# Fitting a minibinder to an acidic patch on TsaE

Exposed carboxylates are awkward to bind: they are well solvated, and a partner that displaces their water has to supply hydrogen bonds or countercharge in return. This site on the tRNA threonylcarbamoyladenosine biosynthesis protein TsaE posed that problem, with acidic side chains set among prolines, leucines and loop backbone. Every structure and outcome here reflects a computational view of the interface, not a laboratory measurement.

Target sequence: MERFEYTLEQIEQAAALCWDKLKQAHVMAFHGEMGSGKTTLIQAMCRLKRVRENVSSPTFAIINEYTYLDESRQLQVIHHIDLYRLRSVDEAIRAGVEDCLDAPGICLIEWPELITSLLPDDTIHIYLEMLADKKRRLQISPAREVFLSLKNNP

Starting 76-residue minibinder: RALPPEERRPISLEEARRKLQLSFTRFLASGMSPEEFAEYRLEALERFYPIDEEKRRRARAEFLEFLRRRLREERR

Co-folded model of the target and the binder:
């Protein structure tokens, strides 16, 4: 599991690391308590890609959509998803989350625990925690091996 | 509104195979037969990608073989 600590002044380095881990995967799931900096990190990731839309947590809308041009000048889509207010997998499906996972583009998901069963097997999991003095700790785990280890932990 | 499928970039067989195979955990949770789940997943992909008939047939056959093999491995 890869670990990185950062302050707000270093947040672009954390965001760049997240993009590096997404090279072939298209879903990133952000775990962490309220105030751990999930939305702030997602905002930094979107800034690095020059997303033009205002990026905020879609706590009530569930799903926001952003666009950017990649290095090959192809239009890419980001689905920013916040599952905090949802209570069941069925609610997430009715909100369109399942379709976002299948659509072209990248999914960045806050509060992902509700929909673990829907996530692609190569989903990248980010664990954020608040440290003292305005620092955050980011931990990145292997997608499938982490889930298999948790299920089969002897 | 979503773009019609014909206005989107066609998915390659390799990309379709990858997207389908990454849904094995979802298959286990679904309670569907391999045949039911394969059709469900292909219909979902077709909402977003143009997939010609030959590519669909091949992707389906490969995905069914994948699901059946992985089920045997899951059971030991």
């Amino acid at each position: 599991m890869e670990r990185f600590e950062y302050t707000l002044e270093q947040i672009e380095q954390a965001a760049a690391l997240c993009w590096d881990k997404l090279k072939q995967a298209h879903v990133m799931a952000f775990h962490g308590e309220m105030g751990s900096g999930k939305t702030t990190l997602i905002q930094a990731m979107c800034r690095l890609k020059r997303v033009r839309e205002n990026v905020s947590s879609p706590t009530f809308a569930i799903i926001n959509e952003y666009t950017y041009l990649d290095e090959s000048r192809q239009l890419q889509v980001i689905h920013h998803i916040d599952l905090y207010r949802l209570r069941s997998v069925d609610e997430a499906i009715r909100a369109g989350v399942e379709d976002c996972l299948d659509a072209p583009g990248i999914c960045l998901i806050e509060w992902p625990e509700l929909i673990t069963s829907l996530l692609p097997d190569d989903t990248i999991h980010i664990y954020l925690e608040m440290l003292a003095d305005k620092k955050r700790r980011l931990q990145i785990s292997p997608a499938r091996e982490v889930f298999l280890s948790l299920k089969n932990n002897p | 509104r979503a773009l019609p499928p014909e206005e989107r970039r066609p998915i390659s067989l390799e990309e379709a195979r990858r997207k389908l195979q990454l849904s094995f955990t979802r298959f286990l949770a679904s309670g569907m037969s391999p045949e039911e789940f394969a059709e469900y997943r292909l219909e979902a992909l077709e909402r977003f990608y143009p997939i010609d008939e030959e590519k669909r047939r091949r992707a389906r056959a490969e995905f069914l073989e994948f699901l059946r093999r992985r089920l045997r491995e899951e059971r030991r």

On the binder's first helix, R18 reached target Q24 and D122, while L22, F24 and T25 gathered around target D121, and R26 paired with target E98 and D102. From the second helix, Y40, R41 and R47 met target E98, D102 and D99, respectively. Binder F48 and Y49 rested against target P104.

Each candidate was made from the best design so far and compared with it. All substitutions were in the binder.

## 1. L22→R/T25→R

The L22→R/T25→R substitutions greatly reduced predicted affinity. Both original residues had hydrogen-bonded to target D121. In a shifted pose, R22 bonded to the backbone of target L101 instead, R25 only grazed target T116, and R18 lost its polar contacts. Adding positive charge was apparently not enough, even at an acidic site.

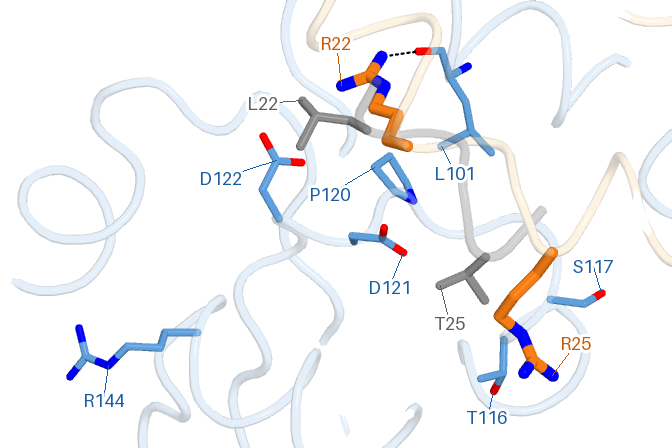
L22→R/T25→R near target L101, T116 and D121, with old side chains in gray, new ones in orange and target residues in blue. In every panel, a dashed line is a polar contact in that particular model; the text follows the consensus of the predictions, so the two can differ.

## 2. R18→K/F48→M

Versus the starting design, R18→K/F48→M was predicted to bind far worse. The pose moved, and lysine reproduced neither arginine's salt bridge to target D122 nor its bond to the target Q24 backbone. Where the phenyl ring had covered target D99 and D102 through P104, methionine lay against target A103 alone.

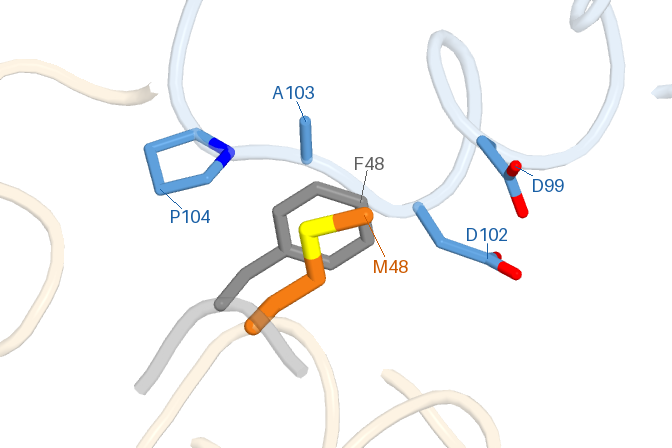
F48→M beside target D99, D102, A103 and P104.

## 3. R18→E/F24→R

With R18→E/F24→R applied, modelled binding was sharply reduced, and no reliable pose emerged. Glutamate would have faced like charge at target D122, a plausible cause. F24 had bonded to target D121 through its backbone, so its side chain's part was less clear.

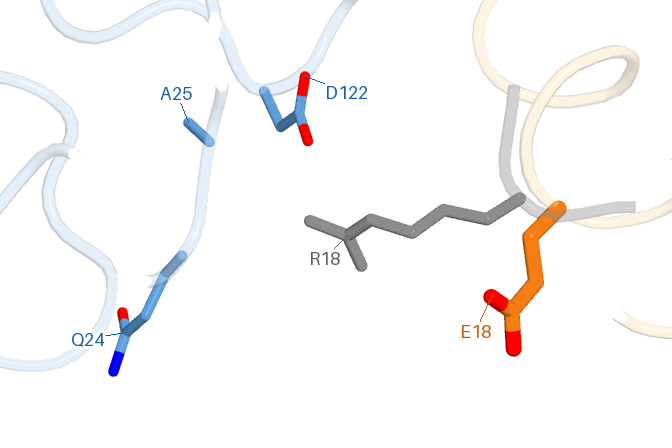
R18→E beside target Q24, A25 and D122.

## 4. R18→Q/R70→E

The R18→Q/R70→E variant was expected to bind less strongly. Neutral glutamine let go of target Q24 and D122, and the pose shifted. Position 70, on the third helix, had no lasting contact before or after, making the loss of R18 the likelier explanation.

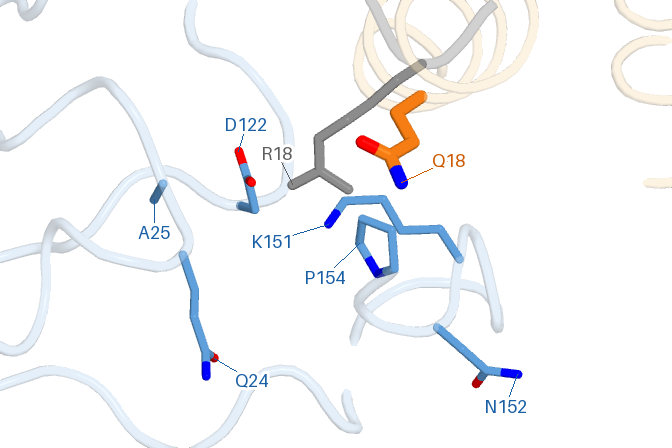
R18→Q with target Q24, A25 and D122.

## 5. R41→G/A44→K/R70→W

The R41→G/A44→K/R70→W substitutions severely lowered predicted affinity, leaving the binder's placement uncertain. Glycine removed the side chain that had paired with target D102 and may have loosened the second helix. Lysine may also have been too bulky where A44 had just reached that aspartate.

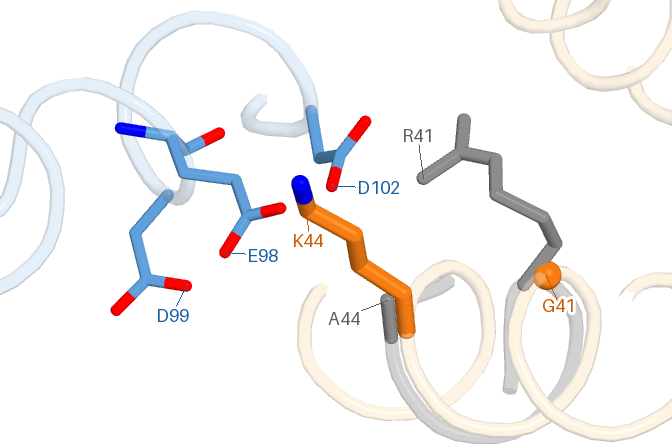
R41→G/A44→K overlaid on the earlier pose, near target E98, D99 and D102.

## 6. K19→R/L22→S

Against the starting design, K19→R/L22→S was predicted to bind better, and it became the best design so far. K19 had merely brushed target H26; arginine lay against it and hydrogen-bonded to the backbone of target D102 and A103. A guanidinium suits such a spot, offering a flat face and several donors. S22 kept the backbone bond to target D121, although R18 lost its bond to target Q24. Neither substitution was tested alone.

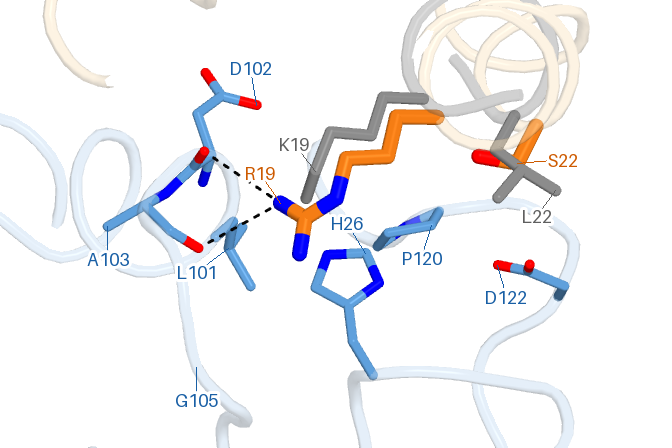
K19→R/L22→S among target H26, D102, A103 and D122.

## 7. E7→Y/F24→N/R47→L

With E7→Y/F24→N/R47→L applied, computed binding fell steeply, and the pose was unresolved. Leucine could not preserve R47's salt bridge to target D99, and replacing F24 may have disturbed the helix near target D121. E7 had made no persistent contact.

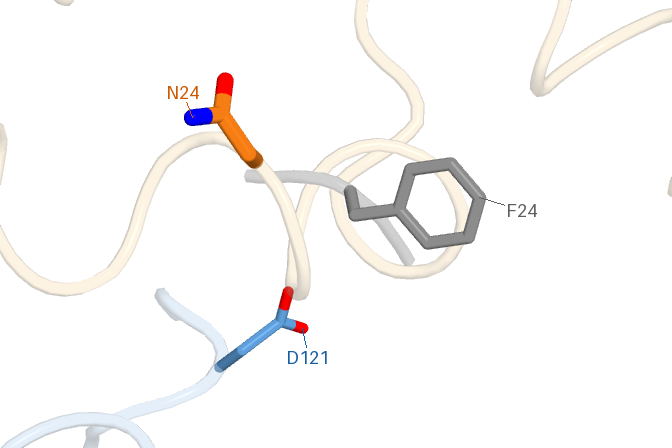
F24→N superimposed on the earlier pose, beside target D121.

## 8. R19→F/R26→H

The R19→F/R26→H variant was expected to bind much less strongly and could not be placed reliably. Phenylalanine had no side-chain donors for the backbone of target D102 and A103. Histidine, shorter and mostly neutral, was probably a poor replacement for an arginine that had paired with target E98 and leaned on target L118.

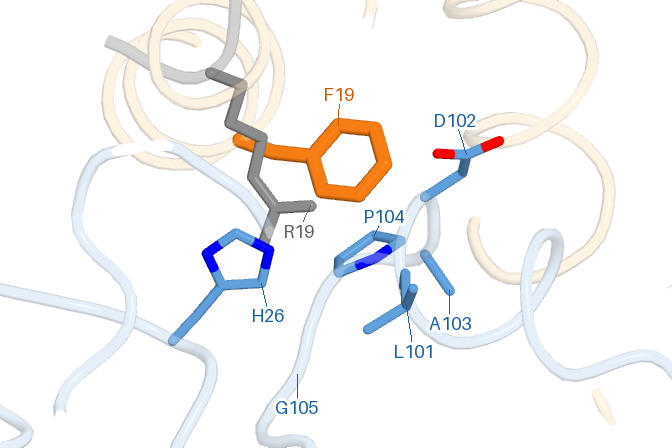
R19→F near target H26, D102 and A103.

## 9. R1→A/T25→R/R47→K

The R1→A/T25→R/R47→K substitutions were roughly neutral for predicted affinity and were not kept. K47 preserved the salt bridge to target D99, and position 1 remained marginal. R25 paired with target D121 but approached target R144, so attraction and repulsion may have cancelled. Its tolerance here pointed toward L22→R as the trouble in candidate 1, though the backgrounds differed.

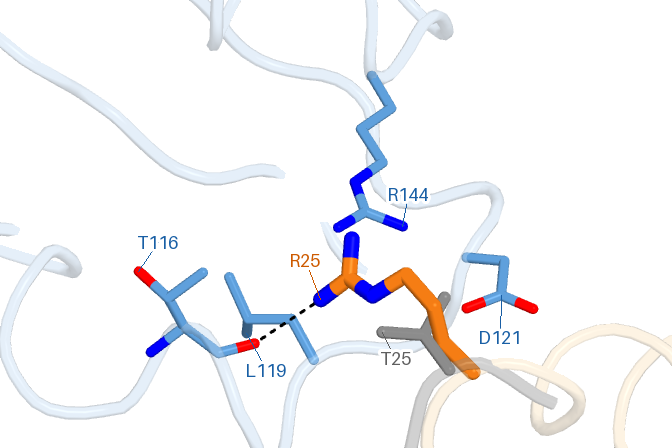
T25→R with target D121 and R144.

## 10. R18→N/S22→H/R26→F

Versus the best design so far, R18→N/S22→H/R26→F was predicted to bind far worse, with no dependable pose. R18 had no stable contact in this background. Suspicion therefore fell on removing R26's salt bridge to target E98, or on crowding target D121 with a ring at position 22.

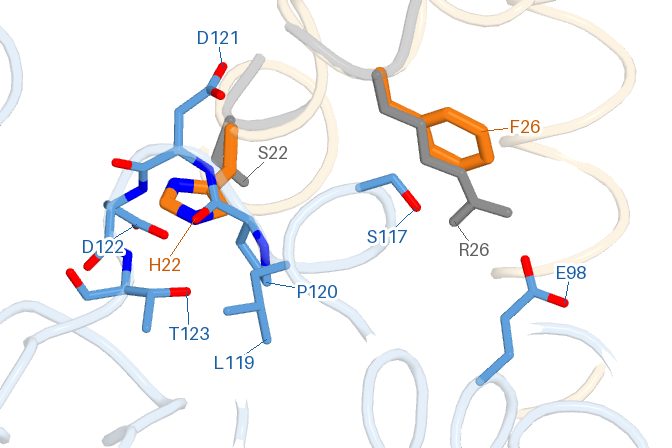
S22→H/R26→F overlaid on the earlier pose, near target E98, D121 and D122.

## 11. R9→Y/E14→Q

With R9→Y/E14→Q applied, modelled binding was reduced. Loop position 9 exchanged a hydrogen bond to target Q74 for packing against target L75, V77 and P104, while position 14 stayed uninvolved. As the pose shifted, R8 gained a salt bridge to target E65, but F48 left target D99 and Y49 left target P104. The new contacts apparently did not repay those losses.

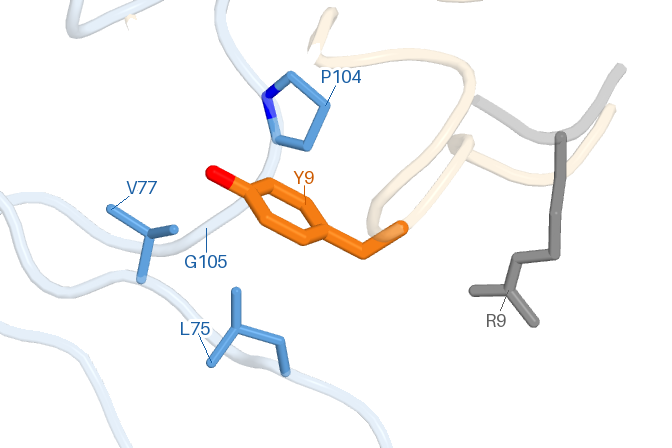
R9→Y near target L75, V77 and P104, with the old binder overlaid on the new pose.

## 12. R41→M/F48→H

The R41→M/F48→H variant was expected to bind more strongly and was carried forward. Histidine retained ring packing against target D102, A103 and P104 and added a hydrogen bond to target D99, which a phenyl ring cannot offer. M41 gave up the salt bridge to target D102, but A44 settled against that residue and R26 against target E98. Together, these gains seemed to outweigh the lost charge pair.

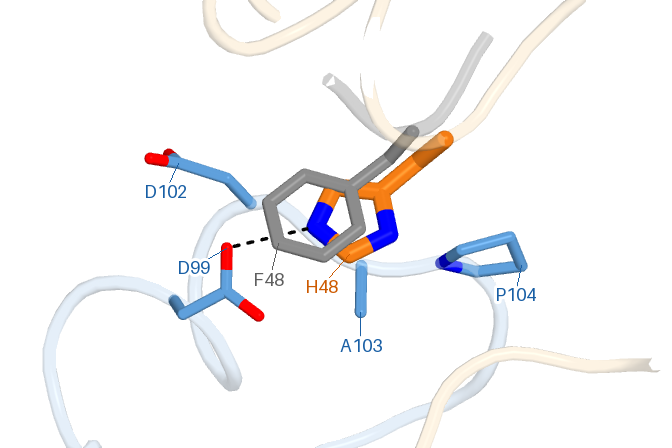
F48→H beside target D99, D102, A103 and P104.

## 13. R18→Q/F24→A/Y40→E

The R18→Q/F24→A/Y40→E substitutions greatly reduced predicted affinity and left no trustworthy pose. In the best design so far, R18 had again engaged target Q24 and D122, so glutamine forfeited a salt bridge. Glutamate at position 40 probably repelled target E98, the tyrosine's hydrogen-bond partner. The effect of trimming F24 could not be separated.

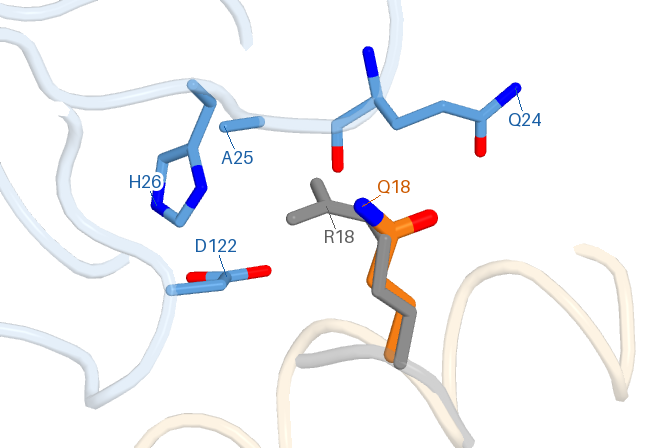
R18→Q superimposed on the earlier pose, near target Q24, H26 and D122.

## 14. S23→K/H48→F

Compared with the best design so far, S23→K/H48→F was predicted to bind worse. Position 23 only skimmed the target with either side chain. Restoring phenylalanine removed the hydrogen bond to target D99, while R18 lost its salt bridge and A44 its packing. This supported a role for histidine without isolating it.

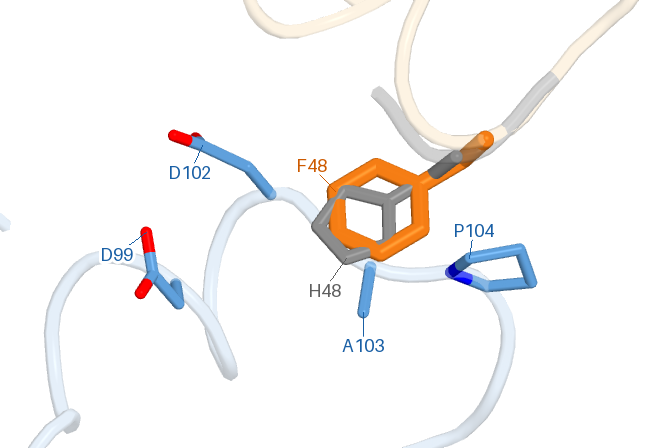
H48→F beside target D99, D102, A103 and P104.

## 15. S23→T/Y40→T

With S23→T/Y40→T applied, computed binding was much weaker. The binder adopted a different pose, with T40 against target L150 and T23 grazing target L119. Threonine presumably lacked tyrosine's reach to target E98, and β-branching may have strained either helix.

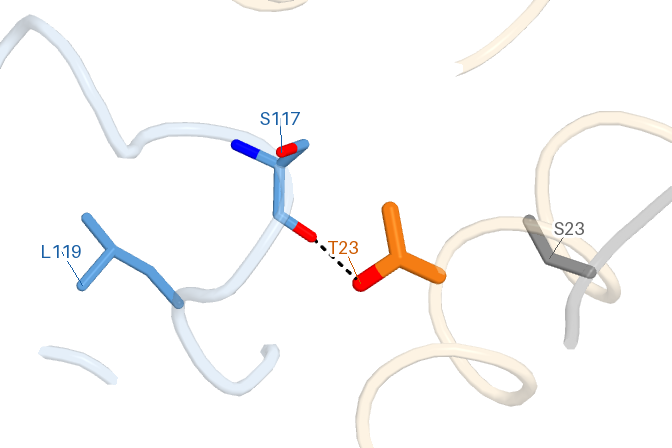
S23→T near target S117 and L119, with the old binder overlaid on the new pose.

## 16. Y40→R/A44→P

The Y40→R/A44→P variant was expected to bind far less strongly, and its placement was uncertain. Proline probably distorted the second helix where alanine had sat against target D102. Arginine might in principle have paired with target E98 in tyrosine's place, but could not be judged separately.

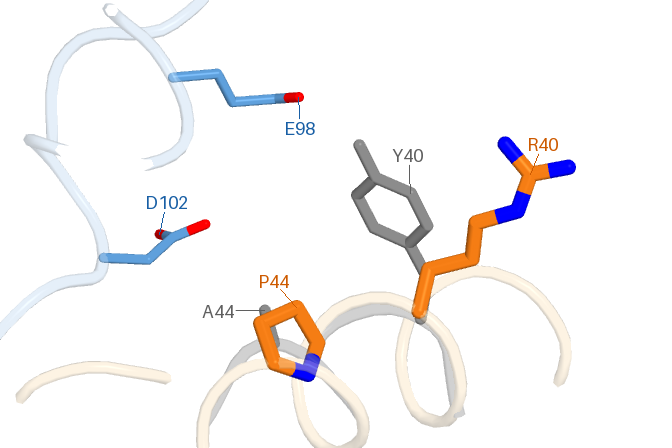
Y40→R/A44→P overlaid on the earlier pose, beside target E98 and D102.

## 17. R18→K/S22→V/R70→V

The R18→K/S22→V/R70→V substitutions sharply lowered predicted affinity, with no convincing pose. As in candidate 2, lysine kept the charge but probably lacked the geometry to span target Q24 and D122. Branched valine may also have hindered position 22's backbone bond to target D121. R70 had been outside the interface.

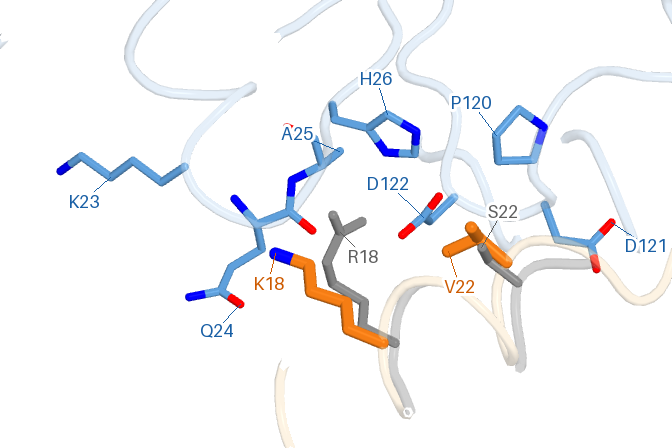
R18→K/S22→V superimposed on the earlier pose, near target Q24, D121 and D122.

## 18. T25→I/A44→V/R47→Q

Versus the best design so far, T25→I/A44→V/R47→Q was predicted to bind far worse. Isoleucine kept the backbone bond to target D121 but lacked threonine's hydroxyl bond, and Q47 lost the salt bridge to target D99. V44 still touched target D102, though its bulk may help explain why Y40 parted from target E98 and R26 from target L118.

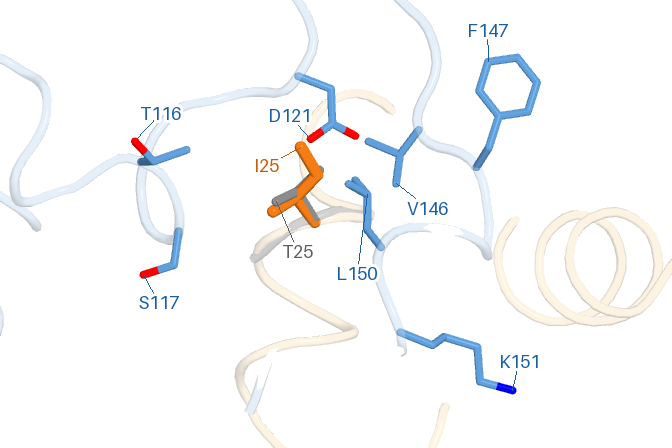
T25→I with target T116, S117 and D121.

## 19. M32→K/P50→S/K55→L

With M32→K/P50→S/K55→L applied, modelled binding was enhanced, and the substitutions were kept. Positions 32 and 50 lay in loops and 55 in the third helix, none in sustained contact with the target before or after. The contacts did not explain the gain.

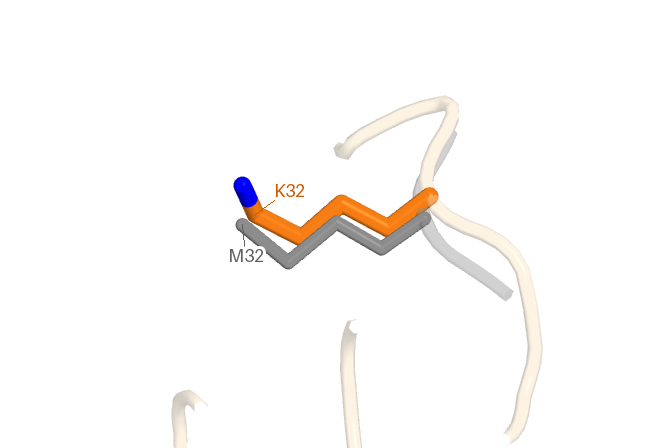
M32→K, with no target residue close enough to draw.

## The final design and what the site favored

Candidate 19 was the best overall, carrying K19→R/L22→S/M32→K/R41→M/F48→H/P50→S/K55→L. It was predicted to bind far better than the start, with a confidently modelled interface.

Final sequence: RALPPEERRPISLEEARRRLQSSFTRFLASGKSPEEFAEYMLEALERHYSIDEELRRRARAEFLEFLRRRLREERR

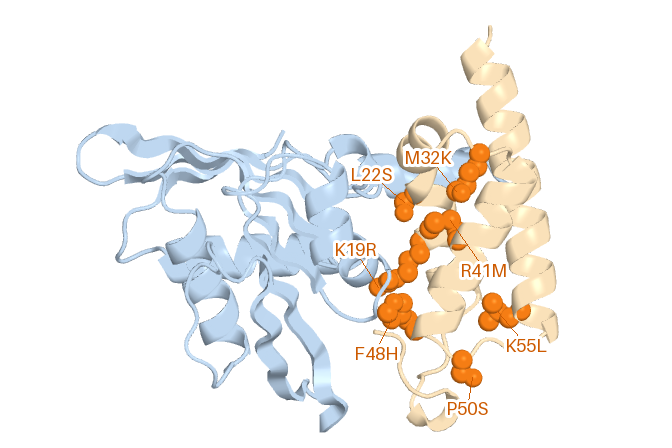
The final complex, with the target in pale blue, the binder in pale orange and side chains that differ from the start as orange spheres.

The predictions favored well-placed hydrogen-bond donors over positive charge alone. On the first helix, that meant arginine at 18 for target Q24, H26 and D122, at 19 for the backbone of target D102 and A103, and at 26 for target E98, D102 and L118. The backbone at 22, 24 and 25 held target D121, best with a small serine at 22 and a donor such as threonine at 25.

On the second helix, they favored tyrosine at 40 to reach target E98, a compact alanine at 44 against target D102, and histidine at 48 to bond to target D99 while covering target P104 alongside binder Y49. The salt bridges from positions 41 and 47 were absent from the final interface, although 47 was only ever replaced without penalty by another cation.

Because substitutions always came in groups, the warnings remain inferences. The predictions argued against replacing R18, R19, F24, R26 or Y40, facing target carboxylates with acidic side chains, or putting large polar or β-branched residues at 22, or proline or extra bulk at 44.